The target is hydroxymyristoyl-ACP dehydratase from Thiodictyon, and the binder is a nanobody.

Target sequence: MSGAGGFVIPGRHPALAGHFPNLPVVPGSLILEQVLAAWDGPFYALAFAKFHAPLSPNEPVQVRFEPPAGGAARADGLVAFRCLRANELICSGLIRVAPAQ

Starting nanobody sequence: QVQLQESGGGLVQPGGSLRLSCAASGSTSRIFAMGWYRQAPGKQREQVATITVDGSTNYADSVKGRFTISRDNAKNTVYLQMNSLKPEDTAVYYCNAYLLRGNVFRSDSWGQGTQVTVSS

Co-folded model of the target and the binder:
Amino acid sequence: MSGAGGFVIPGRHPALAGHFPNLPVVPGSLILEQVLAAWDGPFYALAFAKFHAPLSPNEPVQVRFEPPAGGAARADGLVAFRCLRANELICSGLIRVAPAQ
Amino acid sequence: QVQLQESGGGLVQPGGSLRLSCAASGSTSRIFAMGWYRQAPGKQREQVATITVDGSTNYADSVKGRFTISRDNAKNTVYLQMNSLKPEDTAVYYCNAYLLRGNVFRSDSWGQGTQVTVSS
Repeated sequence: MSGAGGFVIPGRHPALAGHFPNLPVVPGSLILEQVLAAWDGPFYALAFAKFHAPLSPNEPVQVRFEPPAGGAARADGLVAFRCLRANELICSGLIRVAPAQ
Repeated sequence: QVQLQESGGGLVQPGGSLRLSCAASGSTSRIFAMGWYRQAPGKQREQVATITVDGSTNYADSVKGRFTISRDNAKNTVYLQMNSLKPEDTAVYYCNAYLLRGNVFRSDSWGQGTQVTVSS
């Protein structure tokens, strides 16, 4: 199923152990790693990311791409991504998935 | 390797009710959570409800108070009770599962979907 993916970061994830142990917040770099894992296609660069809200462990996250993975590509080679927790935007940005022409 | 089978969709008038079922089979011991998503024509798939193996639930605001997700862990089956249905609930409803992949759970197991149509 193209254009959709999801993830849950468990509380026992190794990246959380030394990262604010009394404030269980998922690091932005880990969120972006999951965005790239959800993208089913080539990847060239992260163009931009913005984090709108903190993410806690064990919260399901939906990743949406515009255009969806496997859909019609933009001429500029960019794809927008959004991460949603219960349909609330927590992260957004752009990735480059094809060379710029 | 998890297979998901949805059932229970159909045509119903506004204000009516339906109960969707999603049975999971295969490597079900790796499932952390299951959920219902829906996709209306021309729109992207959106979350409706999720439930974890410990019973924690989450709902989209648009369905709170009308829809109830539940889980039968012994049968690896998740249900979505949909009450007070509205035309805007018309969509294909998909079940998915969040399975352990390395250090995270990923939702890459989806059913084929079941159509829910709410119209007079």

Every structure and every effect on binding described here was computed, and none was measured in a laboratory.

Trial 1 makes three edits in the nanobody's CDR3 loop, numbered, like all residues here, sequentially along the chain: Y98->N, F105->M and R106->I. In the starting design, which is the first working design, Y98 packs against the target's G6, F7, V8 and P60. F105 packs on the target's V8 and P10 and pairs backbone to backbone with V8, while R106 hydrogen-bonds to the target's Q34. The triple variant is predicted to bind much more weakly, so the working design stays as it was. The model no longer settles on a reliable placement, so no new contacts can be read. One plausible reason is that the edits remove two aromatic rings and a positive charge together, though the trial cannot say which loss matters most.

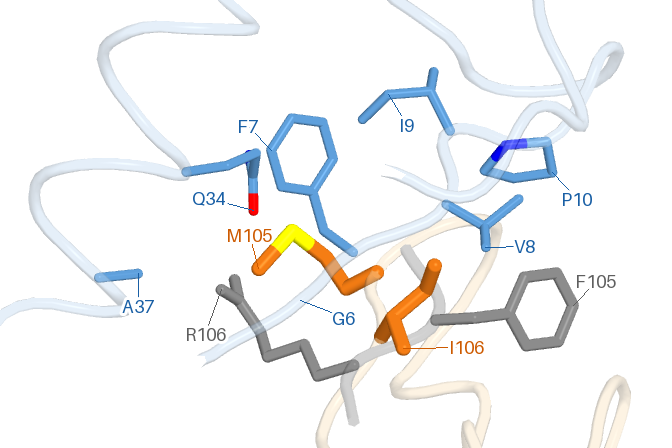
The edits F105->M and R106->I laid onto the earlier design's pose, with the old side chains in gray, the new ones in orange and the target's G6, F7, V8, I9, P10, Q34 and A37 in blue. Each close-up shows one of several predicted models, with close polar atoms joined by dashes; a bond that most other predictions lack is treated as absent in the text.

Trial 2 tests position 98 alone, with Y98->L. The tyrosine lies against the target's G6, F7, V8 and P60, and leucine would offer those residues a greasy side chain without a ring. Predicted binding is far weaker, and the edit is dropped. Again the model gives no dependable placement. Because this is a single edit, the loss belongs to position 98, and it suggests that being hydrophobic is not enough there: the flat aromatic ring seems to matter.

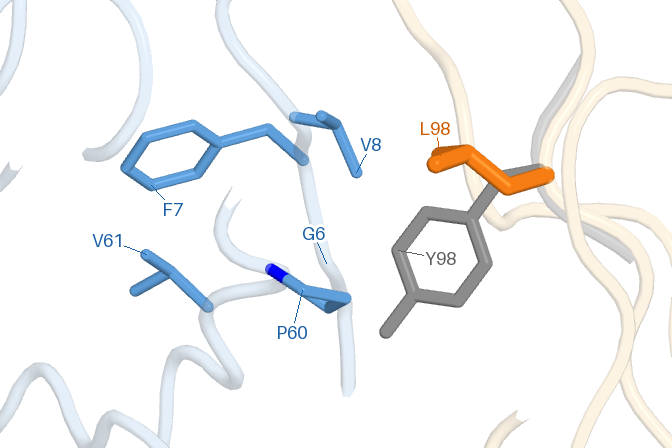
The edit Y98->L laid onto the earlier design's pose, near the target's G6, F7, V8, P60 and V61.

Trial 3 combines Y98->V, N103->D and F105->I, all in CDR3. Y98 and F105 make the contacts already described, and N103 packs on the target's H13 and P14. The combination is predicted to be strongly harmful, and the working design is kept. No trustworthy contacts remain to compare. Valine and isoleucine both replace aromatic rings with smaller, branched side chains, which probably contributes, but the new negative charge at 103 cannot be separated from them.

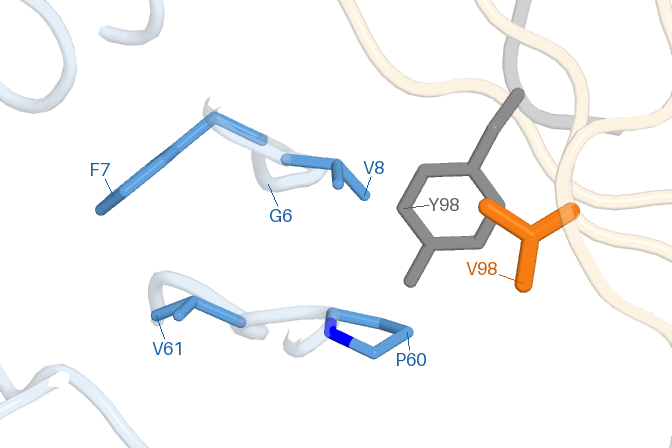
The edit Y98->V, near the target's G6, F7, V8, P60 and V61.

Trial 4 leaves Y98 and F105 alone and edits their neighbors: N103->V, V104->T and R106->M. N103 touches the target's H13 and P14, V104 packs on I9 and Q34, and R106 hydrogen-bonds to Q34. This variant, too, is predicted to bind much more weakly and is not carried forward. Its placement on the target is uncertain. Methionine cannot replace arginine's charge or its hydrogen bond, and threonine puts a polar group where valine was greasy; either change could be costly, and the trial does not tell them apart.

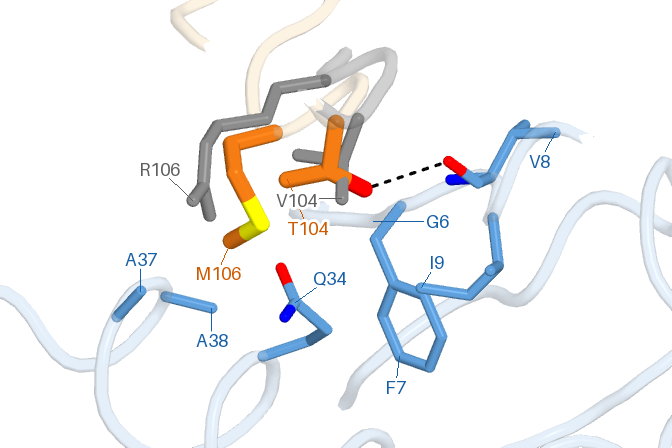
The edits V104->T and R106->M, near the target's G6, F7, V8, I9, Q34, A37 and A38.

Trial 5 reaches into CDR2 with T50->Y and N58->Q, and adds F105->I in CDR3. T50 has no steady contact with the target, N58 packs on the target's A86, and F105 holds its place beside V8 and P10. Predicted binding falls by a large margin, and the working design is unchanged. The modelled complex is too unsure to show what the new residues touch. Losing the aromatic ring at 105 may be part of the cause, but the two CDR2 edits, both to larger side chains, may be as well.

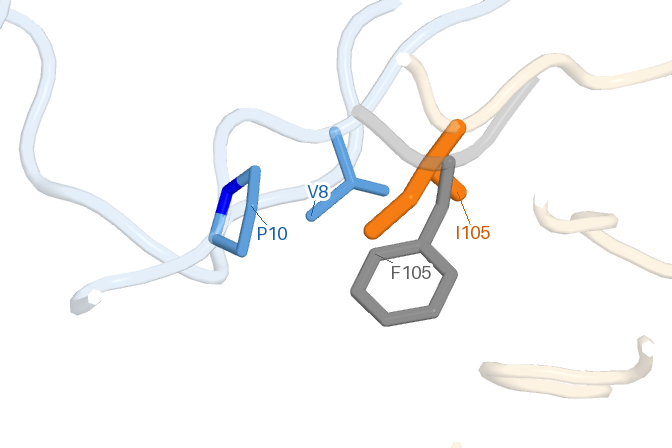
The edit F105->I, near the target's V8 and P10.

Trial 6 tries N103->G, F105->Y and R106->Y. The old residues pack on the target's H13 and P14, pack on V8 and P10, and hydrogen-bond to Q34, in that order. The variant is predicted to bind more weakly, though the drop is not among the largest, and it is set aside. Here the contacts can be read. Y105 keeps everything F105 had, Y106 still hydrogen-bonds to Q34 and adds packing on F7, and the framework residue W110 gains packing on A4. G103, however, makes only slight contact with P10 and H13. With no side chain, glycine has little to offer there, which may outweigh the gains, although the arginine's charge is also gone.

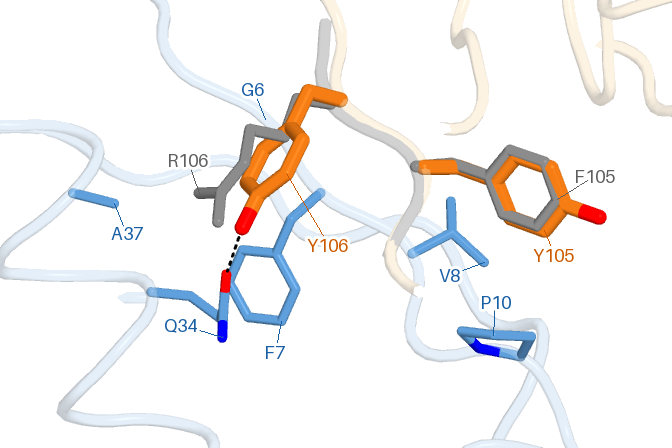
The edits F105->Y and R106->Y, near the target's G6, F7, V8, P10, Q34 and A37.

Trial 7 brings Y98->W, R106->L and S107->T. Besides the contacts of Y98 and R106, this involves S107, which packs on the target's G6, pairs with it backbone to backbone, and hydrogen-bonds to G6's backbone through its side chain. The outcome is a much weaker predicted binder, and nothing is carried forward. The model cannot place the variant with any assurance. Tryptophan is aromatic but bulkier than tyrosine, and leucine lacks arginine's charge, so excess size and lost polarity are both possible reasons.

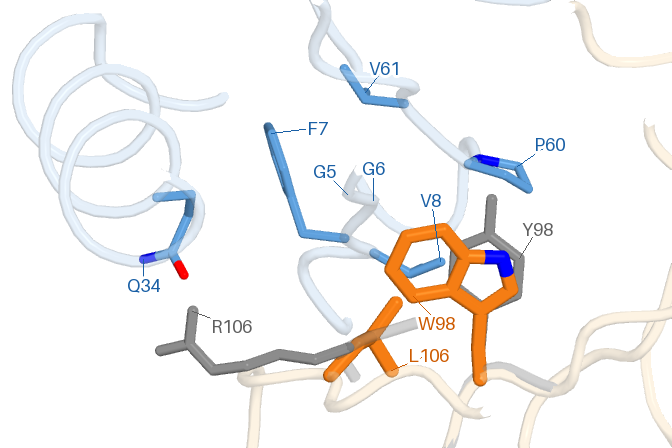
The edits Y98->W and R106->L laid onto the earlier design's pose, near the target's G5, G6, F7, V8, Q34, P60 and V61.

Trial 8 edits the same three positions differently: Y98->F, R106->K and S107->N. The old residues are those of trial 7, with the same contacts. Predicted binding is stronger, and all three edits enter the working design. F98 still packs on the target's G6, F7 and V8, K106 keeps the hydrogen bond to Q34, and N107 keeps all of S107's contacts with G6. W110 also comes to pack on A4. Each edit preserves the character of the residue it replaces, whether ring, positive charge or small polar group, which may be why the set is tolerated; which of them brings the gain is not shown.

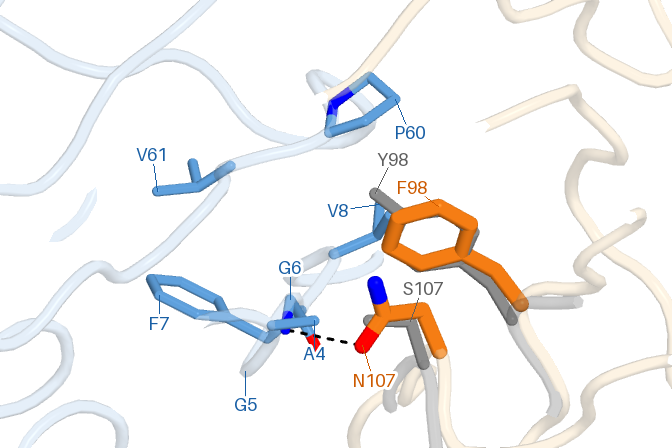
The edits Y98->F and S107->N, near the target's A4, G5, G6, F7, V8, P60 and V61.

Trial 9 makes F32->S in CDR1, with V104->M and N107->E in CDR3. F32 packs on the target's V8 and N58, V104 on I9 and Q34, and N107 is bonded to and packed against G6. The variant is predicted to be badly harmful, and the working design stands. No new contacts can be trusted. Serine gives up an aromatic ring and glutamate introduces a negative charge; either could hurt, as could the longer side chain at 104.

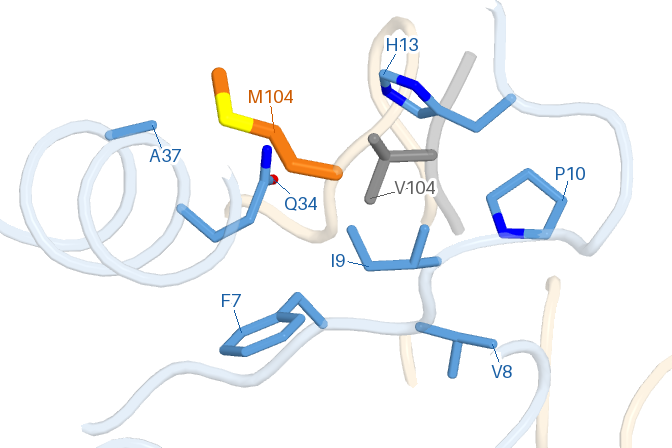
The edit V104->M, near the target's F7, V8, I9, P10, H13, Q34 and A37.

Trial 10 is a single CDR2 edit, Y59->W. Y59 reaches the target through its own backbone, which hydrogen-bonds to N87. Tryptophan here is predicted to bind more weakly, and the tyrosine is retained. The backbone bond to N87 disappears, W59 only grazes A86, and W110 loses its packing on A4. The larger ring system may shift this stretch of the loop enough to break the bond.

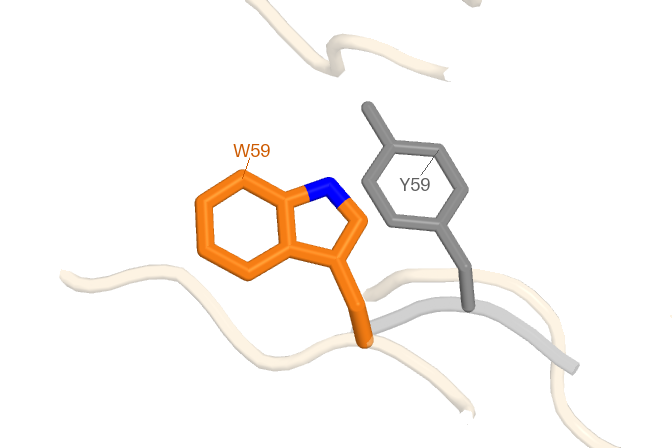
The edit Y59->W, with no target residue close enough to be drawn.

Trial 11 is another single edit next door, N58->D. N58 packs on the target's A86, and aspartate is nearly the same size but carries a negative charge. Predicted binding is far weaker, so N58 remains. The model offers no reliable placement. With size almost unchanged, the added charge, set beside a nonpolar alanine, is the likely reason.

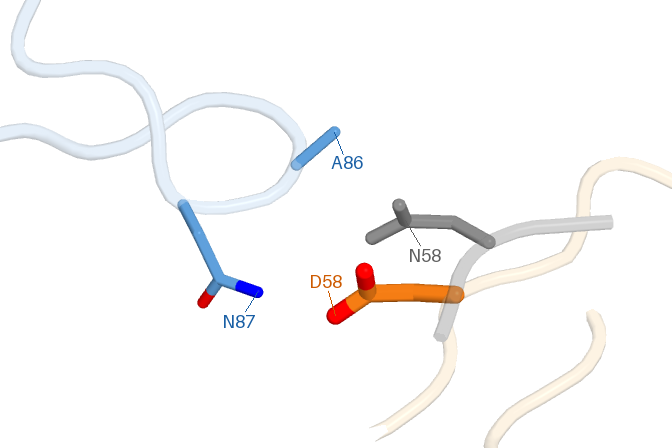
The edit N58->D, near the target's A86 and N87.

Trial 12 returns to CDR3 with F105->Y, K106->R and N107->L. F105 packs on the target's V8 and P10 and pairs with V8's backbone, K106 hydrogen-bonds to Q34, and N107 bonds to and packs on G6. The variant is predicted to bind more tightly and becomes the working design. Y105 keeps all of F105's contacts. R106 is only loosely near G6, F7, Q34 and A37, without a clear hydrogen bond. L107 gives up the side-chain bond to G6 but keeps the backbone pairing and packs on both G5 and G6. That extra greasy contact may help, though the three edits are not separated.

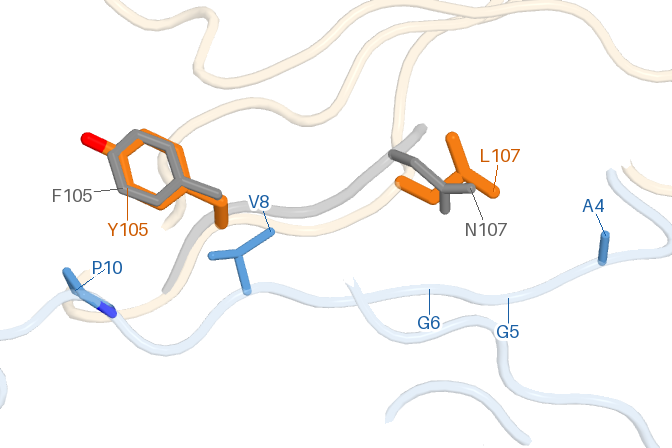
The edits F105->Y and N107->L, near the target's A4, G5, G6, V8 and P10.

Trial 13 combines Y59->N, N103->D and L107->I. Y59 bonds to the target's N87 through its backbone, N103 packs on H13 and P14, and L107 packs on G5 and G6 while pairing with G6's backbone. The result is a large predicted loss, and the working design is kept. Yet N59 and D103 keep the old contacts, I107 loses only the packing on G5, and elsewhere Y37 gains packing on Q62 and T50 on P60. The contacts do not explain so large a drop.

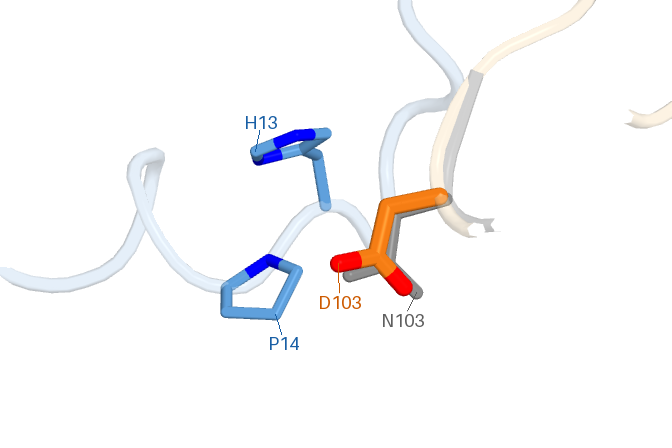
The edit N103->D, near the target's H13 and P14.

Trial 14 changes one residue, V104->L. V104 packs on the target's I9 and Q34, and leucine is just as greasy but slightly larger. It is predicted to be severely harmful, and valine stays. No dependable placement emerges. Since the hydrophobic character is the same, the added size is the likely fault, which suggests little spare room at this position.

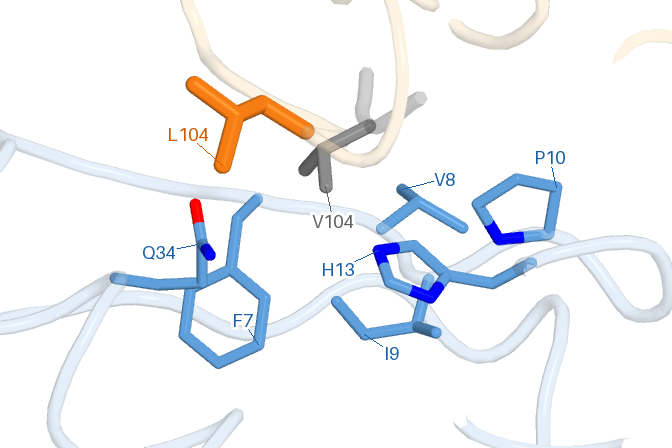
The edit V104->L laid onto the earlier design's pose, near the target's F7, V8, I9, P10, H13 and Q34.

Trial 15 edits D108->G, near the end of CDR3, where the aspartate has no steady contact with the target. Predicted binding is stronger, and G108 joins the working design. Glycine makes no steady contact either; the one change is that the framework residue Q47 now packs on the target's Q62. The contacts say little about the cause, but removing a charged side chain that had no partner on the target may help.

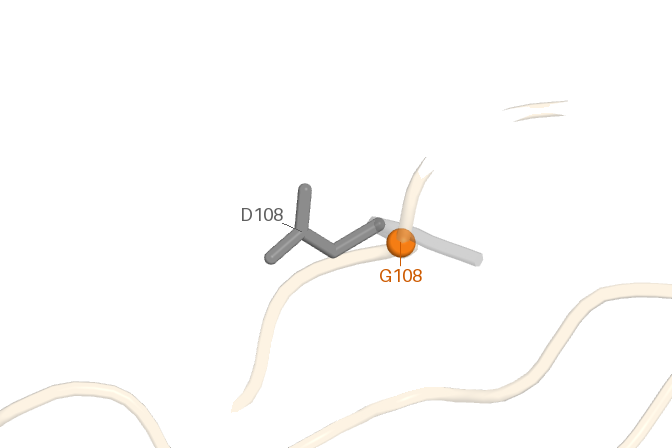
The edit D108->G, with no target residue close enough to be drawn.

Trial 16 puts together F98->L, N103->G and Y105->D. F98 packs on the target's G6, F7, V8 and P60, N103 on H13 and P14, and Y105 on V8 and P10, with its backbone pairing to V8. The variant is predicted to bind far more weakly and is discarded. Its position on the target is unclear. Two aromatic rings are lost, one of them to a charged residue in greasy surroundings, which is probably unfavorable.

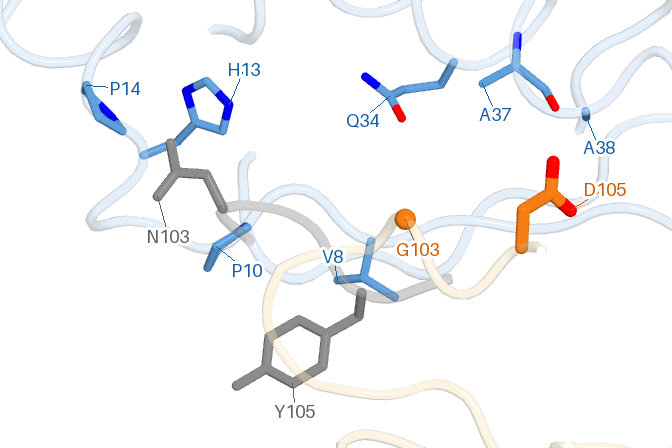
The edits Y105->D and N103->G laid onto the earlier design's pose, near the target's V8, P10, H13, P14, Q34, A37 and A38.

Trial 17 tests N103->F alone. N103 packs on the target's H13 and P14, and phenylalanine is larger, aromatic and nonpolar. The edit is predicted to be harmless, with binding about the same, and the working design keeps N103. F103 packs on the same two residues, so the surface by H13 and P14 seems able to accept either side chain.

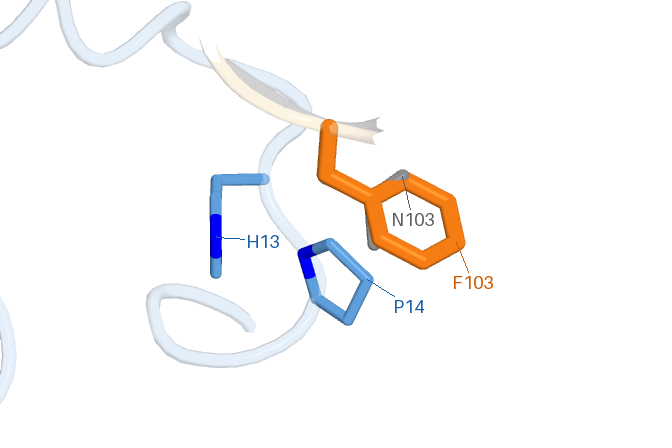
The edit N103->F, near the target's H13 and P14.

Trial 18 joins T52->R in CDR2 to F98->R and N103->I in CDR3. T52 packs on the target's P60, F98 on G6, F7, V8 and P60, and N103 on H13 and P14. Predicted binding is much weaker, and none of the edits is kept. The modelled pose is not reliable enough to show new contacts. A positive charge in place of F98's ring, against mostly nonpolar residues, is a likely contributor, but the other edits may share the blame.

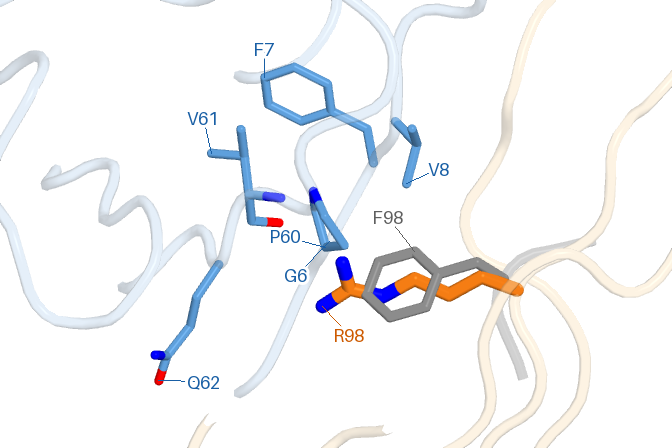
The edit F98->R laid onto the earlier design's pose, near the target's G6, F7, V8, P60, V61 and Q62.

Trial 19 revisits CDR2 with Y59->I. Y59's contact is the hydrogen bond from its backbone to the target's N87. The edit is predicted to make almost no difference, and the working design keeps its tyrosine. I59 retains the backbone bond, while N58 gains a hydrogen bond to N87 and D61 packs on it. The tyrosine's ring therefore seems dispensable as long as the backbone bond survives, as it did not with tryptophan.

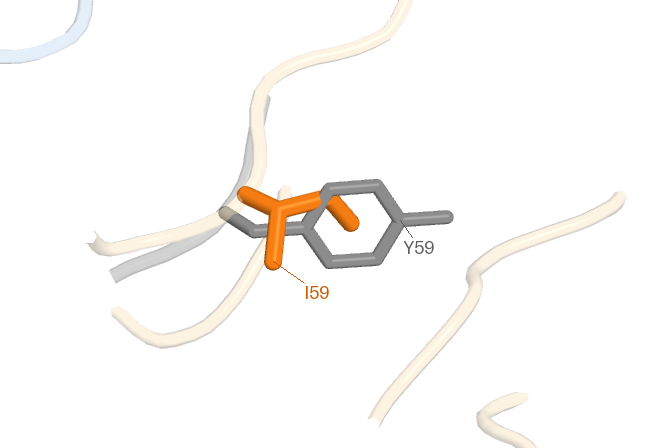
The edit Y59->I, with no target residue close enough to be drawn.

The best design overall is the one reached in trial 15. It differs from the start by Y98->F, F105->Y, S107->L and D108->G, with R106 back to its original arginine, and it is predicted to bind far more tightly than the start.

Final nanobody sequence: QVQLQESGGGLVQPGGSLRLSCAASGSTSRIFAMGWYRQAPGKQREQVATITVDGSTNYADSVKGRFTISRDNAKNTVYLQMNSLKPEDTAVYYCNAFLLRGNVYRLGSWGQGTQVTVSS

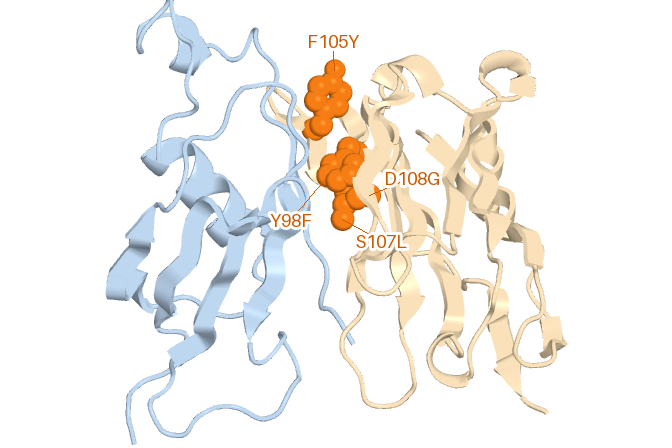
The whole final complex, with the target in pale blue, the nanobody in pale orange and the side chains that differ from the start shown as orange spheres.

What this target wants, as far as the predictions show, is a CDR3 that lies snugly along its strand residues G5 to V8 and the neighboring loop. Position 98 carries much of the interface and favors a single aromatic ring, phenylalanine or tyrosine, against G6, F7, V8 and P60; leucine alone fails there, and valine, asparagine, arginine and tryptophan all appear in failed combinations. Position 105 also favors phenylalanine or tyrosine beside V8 and P10, though its failures always came with other edits. Position 104 wants valine, since even leucine is too much. At 106 a positive side chain near Q34 is the safer choice, and greasy replacements appear only in variants predicted to be much weaker. Position 107 accepts serine, asparagine or leucine next to G6, while threonine, glutamate and isoleucine occur only in failed sets.

In CDR2, N58 should stay uncharged beside A86, and position 59 mainly needs its backbone bond to N87, so isoleucine serves but tryptophan does not. Position 103 is more forgiving, taking asparagine or phenylalanine by H13 and P14. At 108, glycine is favored over aspartate. Above all, the predictions favor keeping rings where rings already fit, adding no bulk at 104, and avoiding new negative charge at the contact surface.